# Recognition of a DUF6894 family protein by an antibody Fv

A surface of mixed charge poses a problem for any binder: each charged group it covers gives up water and needs a suitable partner in return. The site on this DUF6894 family protein from Methylobacterium is such a surface. A helix bearing both arginine and aspartate lies beside strands and loops where carboxylates mingle with nonpolar side chains.

Target sequence: MPRFFFDTFDGLVVFDDEGTDLPDRAAARRHAHRALSDMMQSAPDRGSSVQFRADVRDAQNRRIMTATISFAIDETD

Starting antibody Fv: VH: QVQLQQSGPELVRPGVSVKISCKGSGYTFTDYWIHWVKQSHAESLEWIGVIRPRYGFTNYNQKFKDKATMTVDISSSTAYLELARLTSEDSAIYYCARGTIALFGFRYWGQGTLVTVSS VL: DIVMTQTPKFLLVSAGDKVTITCKASQSIDKYLTWYQQKPGQSPKLLIYYASVRAAGVPDRFTGSGYGTDFTFTISTVQAEDLAVYFCQQDYKLPATFGGGTKVEIK

Here is the predicted structure of the unmutated complex.
Amino acid sequence: MPRFFFDTFDGLVVFDDEGTDLPDRAAARRHAHRALSDMMQSAPDRGSSVQFRADVRDAQNRRIMTATISFAIDETD
Amino acid sequence: QVQLQQSGPELVRPGVSVKISCKGSGYTFTDYWIHWVKQSHAESLEWIGVIRPRYGFTNYNQKFKDKATMTVDISSSTAYLELARLTSEDSAIYYCARGTIALFGFRYWGQGTLVTVSS
Amino acid sequence: DIVMTQTPKFLLVSAGDKVTITCKASQSIDKYLTWYQQKPGQSPKLLIYYASVRAAGVPDRFTGSGYGTDFTFTISTVQAEDLAVYFCQQDYKLPATFGGGTKVEIK
């Protein structure tokens, strides 16, 4: 079963040294999306915009995808 | 290698508070979320909440919002659960648990802290 | 809150029997279901995450499957050391919630 590593950025970089075994790359993509959604829901209000990123690496330490979630609010009268 | 070491058993009277500790070692404490779980009996597990040590953010199960307070001490890599105004219904084993960065369940569990509230 | 309905509550089986435990979620949890084993006097041990992925060191007689709301945990040939309470847990949406547990006893 392939192993994936999820490095996250929420203002500070957290490198994933442990990794997680998942069936395939589609599972890794789905989890990156969920992880970013969880970060967004749990983050404090940081003004009008915020961005979080997850970089997914394979067992050969190659970055195979980068996922980003962004929130911005524009207050209009 | 990753270890969560909890404080010892508590035998207390109704109406007092108790504070349980959970010391994390073998990993970077501030990088991982700490969950708390109550086990009232062999077939009853309840999630109390989660604390995020880096930011100090908490998310409580609404059922425990007025009973439990979660805190951390980053300098000692220790999470705490305080239970207020104990009753016999609070008698249980309390666990701290840690997930992976990928957040797939709770990979690491403390040994549990037995709290017994006696009349 | 997502309610996890776990069945059966109790199984008395012989060594070598197949054990099947089910969990049903009150709404879709995708594949975010975890199975734990708790032996007497011990903390829960994660066996299976993401519905079907065995944790490192978990024997292959333990399997999980499912998607959405209906999940199954199986012990293909139960052994004496498998005496435990088994729990499912969703962590798709907070609060994380557990099934009511299944006590497995070996006669």

Binder residues carry the label HC (heavy chain) or LC (light chain), and unlabelled residues belong to the target. Numbering is sequential along each chain and follows no antibody scheme. All structures and outcomes here are computed predictions, with no experimental test behind them.

In the starting model, the HC loops span the target's strands, helix and a loop around Ser42, while the LC meets the helix and the loop around Asp21. Each candidate is made from the running best, initially this design.

## The helix and its flanks

HC W33N is likely to be neutral for binding relative to the running best. HC Trp33, in CDR-H1, only grazes Asp38 and Ser42, whereas the asparagine forms a hydrogen bond to Asp38. Elsewhere, HC Tyr55 gains contact with Pro44 but loses its bond to the Asp10 backbone, and HC Ile101 leaves Asp16. These changes may cancel, and the tryptophan stays.

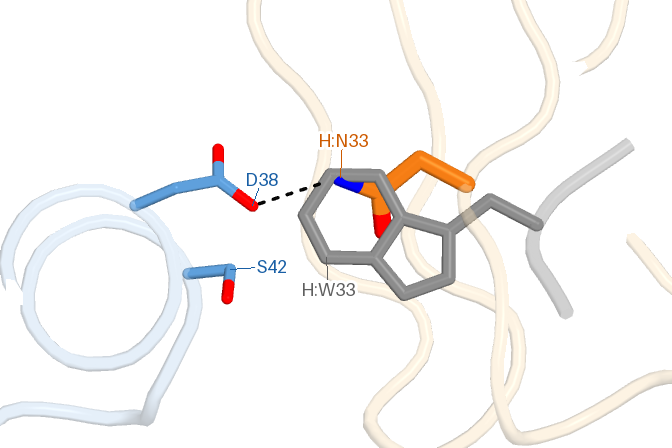
HC W33N beside Asp38 and Ser42, with the old side chain in gray, the new one in orange and target residues in blue. These views use one predicted model apiece and draw its polar contacts as dashes; a bond that most other predictions lack is treated as absent in the text.

Predicted affinity after LC Y32N with LC Y50T is reduced. LC Tyr32, in CDR-L1, lies against Arg34, while LC Tyr50, in CDR-L2, covers Leu22, Pro23 and Ala27 and hydrogen-bonds to Arg30. The candidate cannot be placed reliably on the target, so its contacts are unknown. Two small polar residues plausibly lack the reach and surface of the rings, and neither is kept.

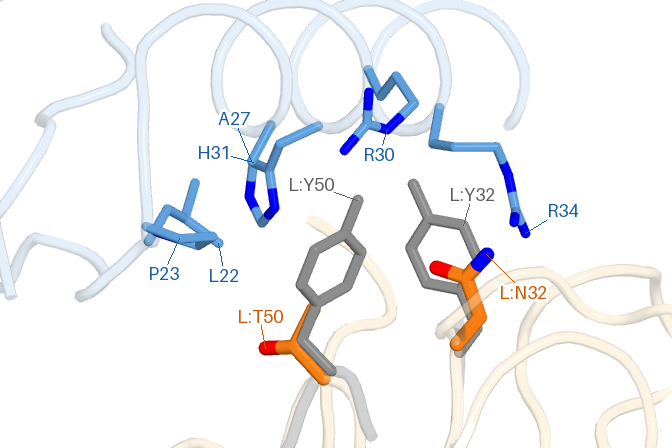
LC Y32N and LC Y50T with Leu22, Pro23, Ala27, Arg30, His31 and Arg34.

Modelling HC R98F with HC L103V suggests poorer binding. Both positions belong to CDR-H3, where HC Arg98 forms a salt bridge with Glu18 and HC Leu103 rests on Asp38. No dependable structure emerges for the candidate. Phenylalanine cannot pair with a carboxylate, and valine is shorter than leucine, so either could be responsible. The starting design stands.

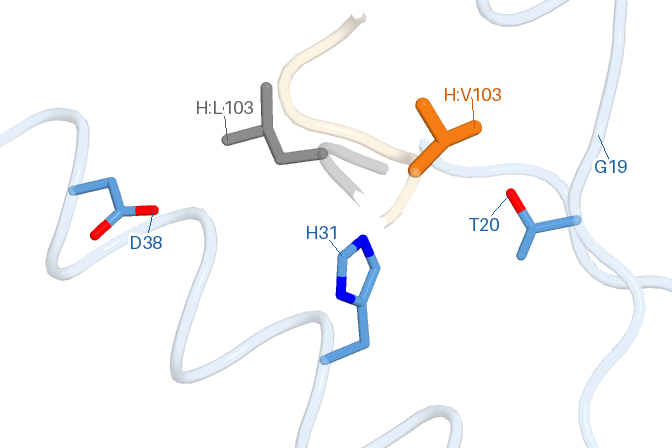
HC L103V with Gly19, Thr20, His31 and Asp38.

Introduced into the running best, LC Y32W produces a large predicted gain in binding. Where tyrosine meets only Arg34, tryptophan lies across Arg30, His31 and Arg34. A broad, electron-rich indole suits arginine and histidine side chains, which probably explains the gain. HC Trp33 also settles against Ser42, although HC Phe104 leaves Thr20 and Leu22, and LC Tyr50 leaves Leu22. This candidate becomes the running best.

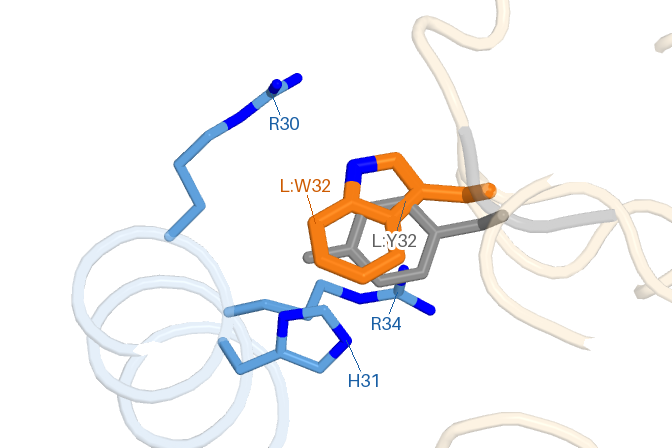
LC Y32W with Arg30, His31 and Arg34.

The CDR-L2 pair LC Y50D and LC V53I is likely to be strongly detrimental to binding. In the running best, LC Tyr50 touches Ala27 and His31 and hydrogen-bonds to Arg30, and LC Val53 touches Met1. The candidate's binding geometry is uncertain. Aspartate could in principle pair with Arg30, but it may be too small to replace the ring, and the isoleucine may add a cost of its own. Both are dropped.

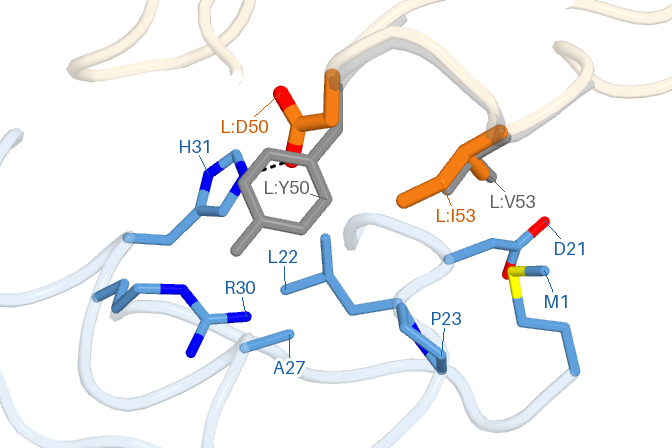
LC Y50D and LC V53I with target residues including Met1, Ala27, Arg30 and His31.

## Between the serine loop and the helix

Computed affinity after HC R52K with HC F57G is greatly reduced. In CDR-H2, HC Arg52 forms a salt bridge with Asp10 and a hydrogen bond to Ser42, whereas lysine merely rests against Ser42. HC Phe57 covers Ser42, Ala43 and Pro44, and glycine makes no lasting contact. Polar bonds and nonpolar cover disappear together, so their costs cannot be separated. The pair is not adopted.

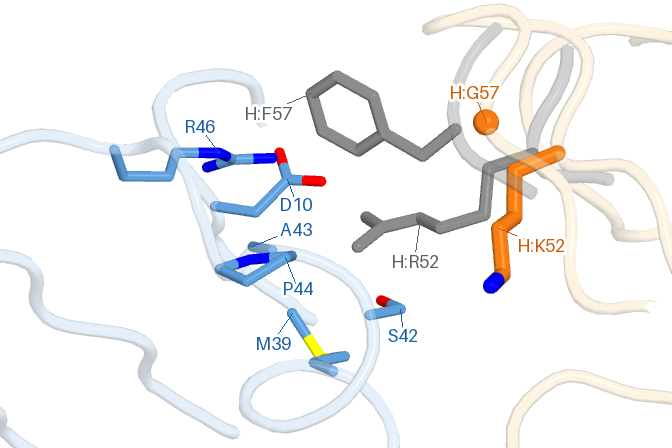
HC R52K and HC F57G with target residues including Asp10, Ser42, Ala43 and Pro44.

Scoring HC F104Y suggests essentially unchanged binding. This CDR-H3 ring exchanges contact with Arg34 for contact with His31. HC Tyr55 picks up Pro44, while HC Phe57 releases Ala43 and Pro44 and HC Trp33 releases Met39. The added hydroxyl makes no hydrogen bond to the target, which may be why it brings no advantage. The running best is retained.

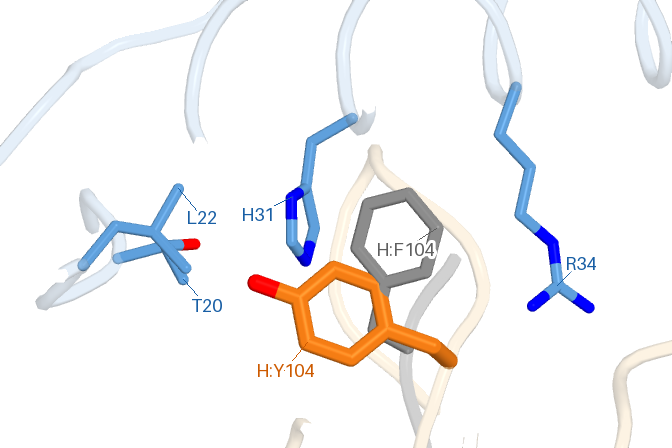
HC F104Y with Thr20, Leu22, His31 and Arg34.

Introduced together, LC W32R and LC D91Y produce a large loss in predicted binding. They remove both the indole on the helix and the salt bridge to Arg34 from LC Asp91, a CDR-L3 residue that also bonds to it through the backbone. The model offers no trustworthy arrangement for this candidate. Adding positive charge near Arg30 and Arg34 while withdrawing a carboxylate is plausibly repulsive, and the pair is discarded.

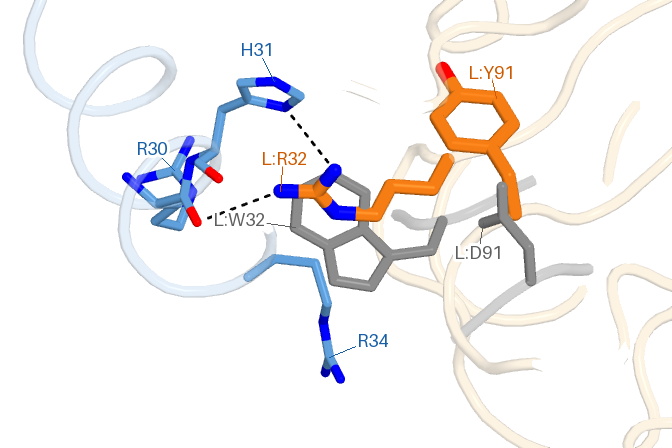
LC W32R and LC D91Y with Arg30, His31 and Arg34.

## The acidic strand and the loop before the helix

HC R54D is likely, relative to the running best, to be highly detrimental to binding. HC Arg54, in CDR-H2, lies along Leu12. The aspartate gives up that contact and puts a negative charge close to Asp10, so repulsion is a reasonable explanation. HC Phe57 also loses Ala43, and the salt bridge from LC Asp30 to Arg30 disappears. The arginine is kept.

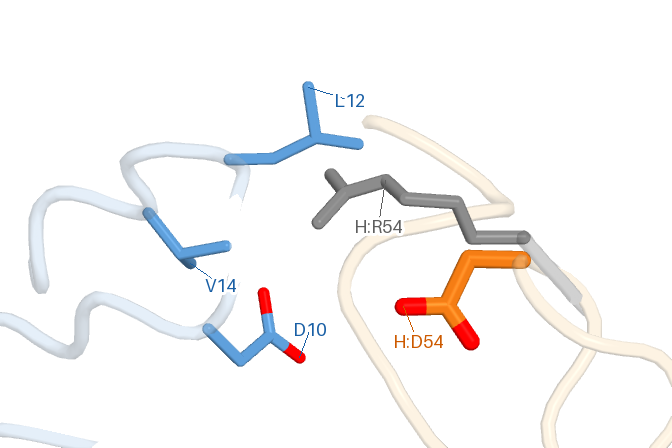
HC R54D with Asp10, Leu12 and Val14.

Expected affinity after LC Y49F with LC Y92N is much lower. The framework residue LC Tyr49 rests on Thr20 and hydrogen-bonds to the Asp21 backbone, and phenylalanine preserves only the Thr20 contact. LC position 92 just brushes Arg34 in either form. LC Val53 gains Pro23, but HC Arg52 loses a bond to Ser42 and HC Phe57 loses Ala43. The missing LC Tyr49 hydroxyl is a plausible cause, though it is not isolated here. Neither mutation is kept.

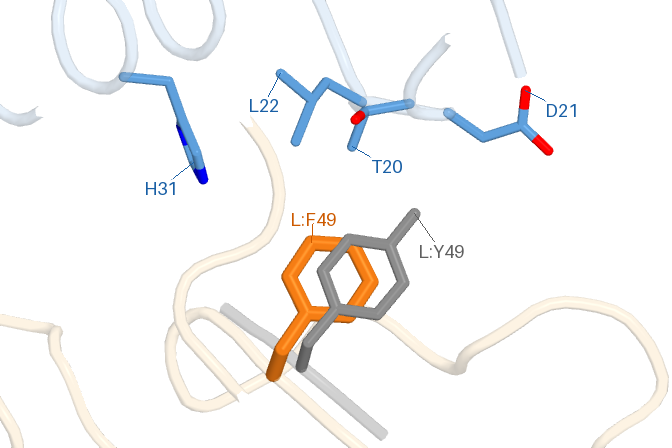
LC Y49F with Thr20, Asp21, Leu22 and His31.

## The far end of the helix and the loop beyond

Modelling HC F104R with LC L94Y suggests better binding. The arginine keeps phenylalanine's contact with Arg34 and adds a salt bridge to Asp38, which may outweigh the approach of two positive charges. LC Leu94 only skims Gln41, and its replacement has no persistent contact. HC Tyr55 gains Pro44 and a hydrogen bond to Arg46, HC Ala102 gains His31, and HC Trp33 loses Met39. Credit belongs to the pair, and both enter the running best.

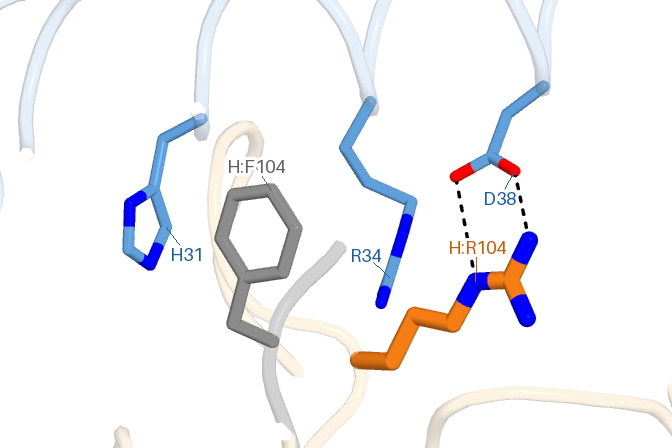
HC F104R with His31, Arg34 and Asp38.

Introduced into this running best, HC F57Y produces no net change in predicted binding. Phenylalanine covers Ser42, Ala43 and Pro44, whereas tyrosine retains only Ser42. HC Tyr55 loses its bond to Arg46, and LC Tyr50 gains Pro23. The loop appears to accept either ring without demanding an exact fit. Phenylalanine stays.

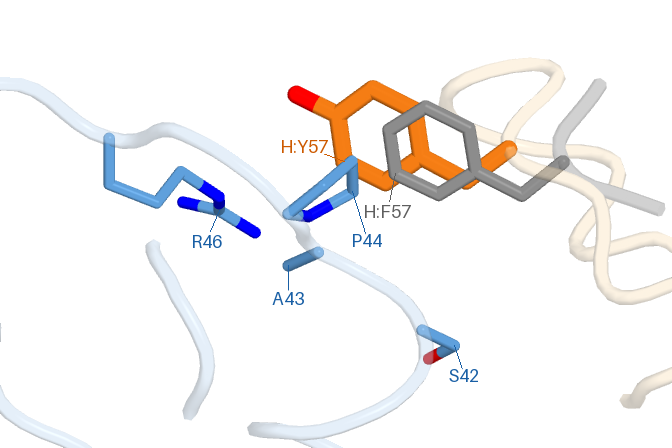
HC F57Y with Ser42, Ala43, Pro44 and Arg46.

HC R104M is likely to be detrimental to binding. Methionine touches His31 but gives up the Arg34 contact and the Asp38 salt bridge. HC Tyr55 also loses Pro44 and Arg46, while HC Trp33 regains Met39. Since methionine is long and flexible but uncharged, this single mutation suggests that arginine's charged tip is useful even beside Arg34. The arginine remains.

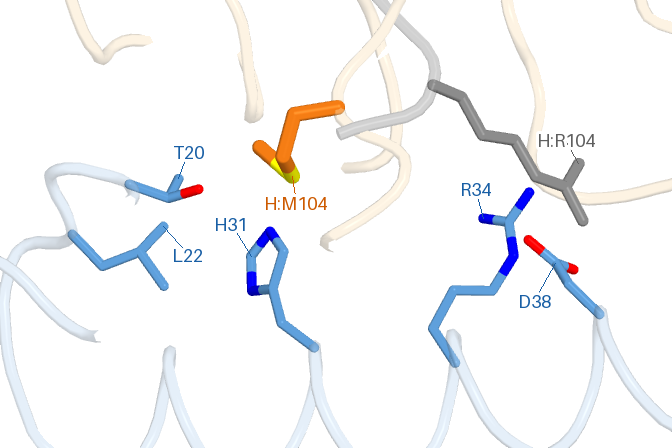
HC R104M with target residues including His31, Arg34 and Asp38.

## The rim around Glu18

Predicted affinity after HC Y32F is about the same. HC Tyr32, in CDR-H1, leans on Glu18, while phenylalanine holds no steady contact. Elsewhere HC Phe57 gains Gln41, LC Tyr50 gains Pro23 and LC Val53 gains Asp21. Either the lost contact is worth little or these offset it. The tyrosine is retained.

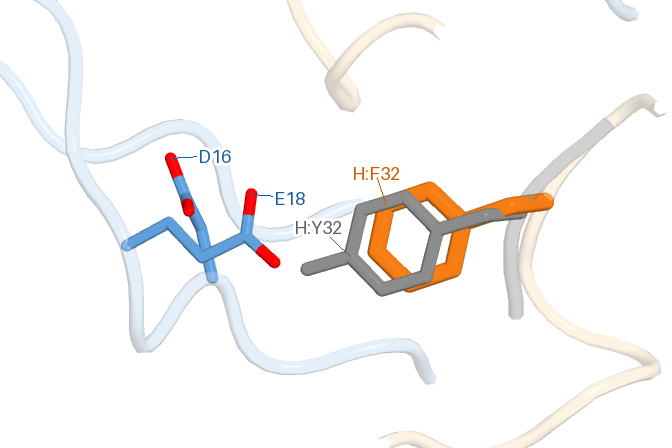
HC Y32F with Asp16 and Glu18.

Scoring HC Y27S suggests little change in binding. HC Tyr27, also in CDR-H1, scarcely reaches Glu18, and serine makes no stable contact. HC Tyr55 gains Ala43, HC Phe57 gains Gln41 and HC Arg107 bonds to the Gly19 backbone, while HC Tyr32 leaves Glu18 and HC Ala102 leaves His31. The position seems peripheral, and the mutation is not carried forward.

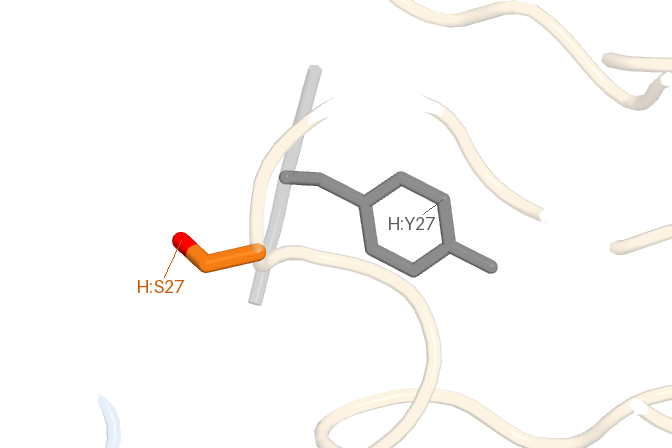
HC Y27S, with the old binder laid onto the new pose and no target residue near enough to draw.

## Polar contacts on either side of the helix

Introduced together, HC R52Q and LC Y50F produce a large computed loss in binding. HC Arg52 pairs with Asp10 and bonds to both the side chain and backbone of Ser42. LC Tyr50 bonds to Arg30 while touching Ala27 and His31. The candidate has no well-defined position on the target, so the loss could reflect the missing charge, the missing hydroxyl or both. The pair is set aside.

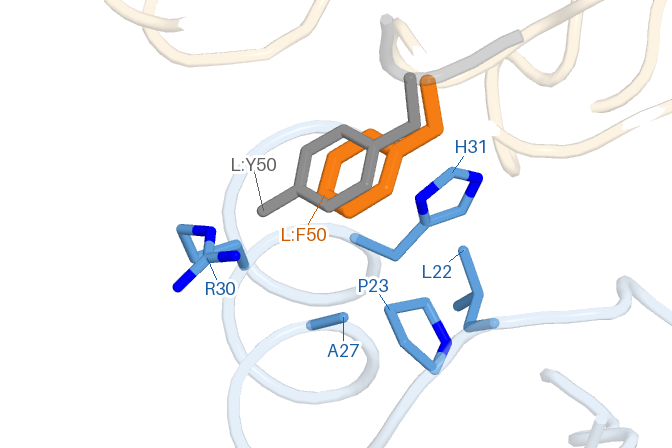
LC Y50F with Leu22, Pro23, Ala27, Arg30 and His31.

LC Y49N is likely to weaken binding relative to the running best. Asparagine retains neither the Thr20 contact nor the hydrogen bond to the Asp21 backbone, and HC Tyr32 loses Glu18 as well. An amide can donate a hydrogen bond, but this one probably falls short. Together with the earlier phenylalanine candidate, this suggests a need for both reach and a donor. Tyrosine stays.

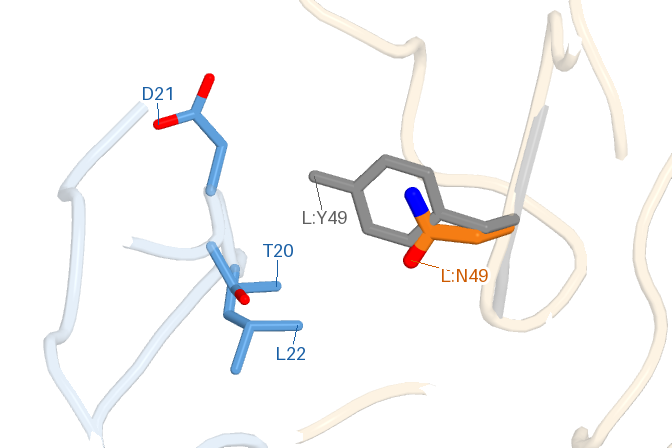
LC Y49N with Thr20, Asp21 and Leu22.

Predicted affinity after HC R52K with HC T100G is improved. Lysine replaces the Asp10 salt bridge and Ser42 hydrogen bonds with simple contact to Ser42. In CDR-H3, glycine gives up threonine's hydrogen bond to Thr20 and only grazes Glu18. HC Tyr55 gains Ala43, HC Phe57 gains Gln41 and LC Val53 gains Asp21, but the contacts do not readily explain the result. Glycine may let the loop relax, though neither mutation is tested alone. Lysine's presence here also hints that the earlier loss with HC R52K and HC F57G owes more to the missing ring. Both new mutations are carried forward.

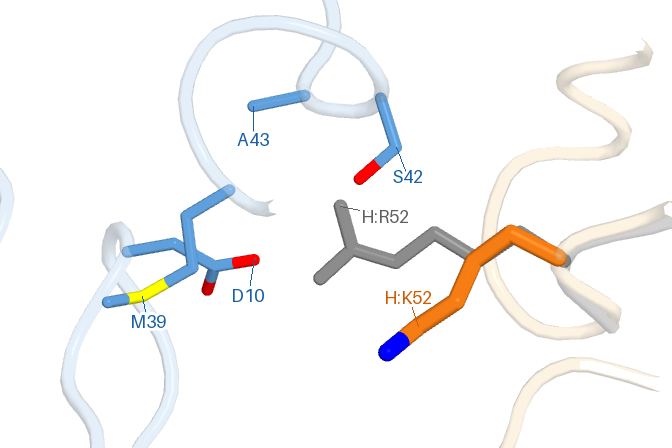
HC R52K with Asp10, Met39, Ser42 and Ala43.

## The interface as a whole

The overall best design carries HC R52K, HC T100G, HC F104R, LC Y32W and LC L94Y. It is predicted to bind far better than the start, and its interface is modelled with confidence.

Its sequence: VH: QVQLQQSGPELVRPGVSVKISCKGSGYTFTDYWIHWVKQSHAESLEWIGVIKPRYGFTNYNQKFKDKATMTVDISSSTAYLELARLTSEDSAIYYCARGGIALRGFRYWGQGTLVTVSS VL: DIVMTQTPKFLLVSAGDKVTITCKASQSIDKWLTWYQQKPGQSPKLLIYYASVRAAGVPDRFTGSGYGTDFTFTISTVQAEDLAVYFCQQDYKYPATFGGGTKVEIK

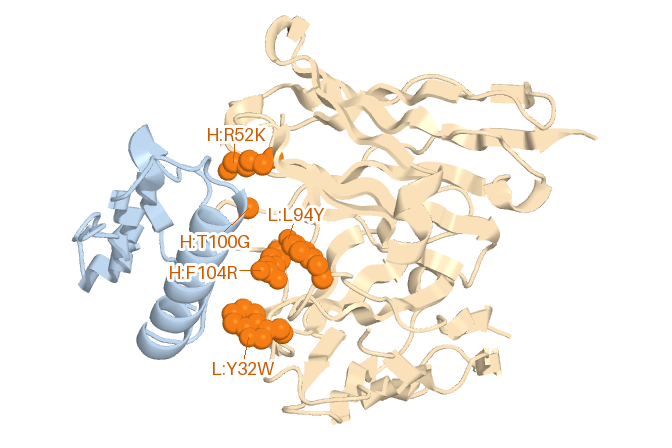
The whole final complex, with the target in pale blue, the binder in pale orange and side chains that differ from the start as orange spheres.

Along the helix, the predictions favor broad aromatic cover with matched charges beside it. The clearest preference is for tryptophan at LC 32, spanning Arg30, His31 and Arg34. Arginine at HC 104 pairs with Asp38, while LC Asp30 and LC Asp91 face Arg30 and Arg34. Tyrosines at LC 49 and LC 50 combine packing with hydrogen bonds to the Asp21 backbone and Arg30, although the evidence for LC 50 comes only from paired mutations.

Near the acidic strands and Glu18, the favored design keeps arginine at HC 54 and HC 98, with nonpolar HC Ile101 and HC Ala102 against Phe6. Rings at HC 55 and HC 57 cover the region around Ser42. HC 52 accommodates lysine, at least alongside HC Gly100, and HC 27, 32 and 33 each tolerate the substitution tried.

The predictions argue against placing a carboxylate beside Asp10, making the LC more positive opposite the helix arginines, or replacing HC Arg104 with neutral methionine. They also disfavor candidates that shrink the central aromatic side chains or strip the hydroxyls from LC Tyr49 and LC Tyr50.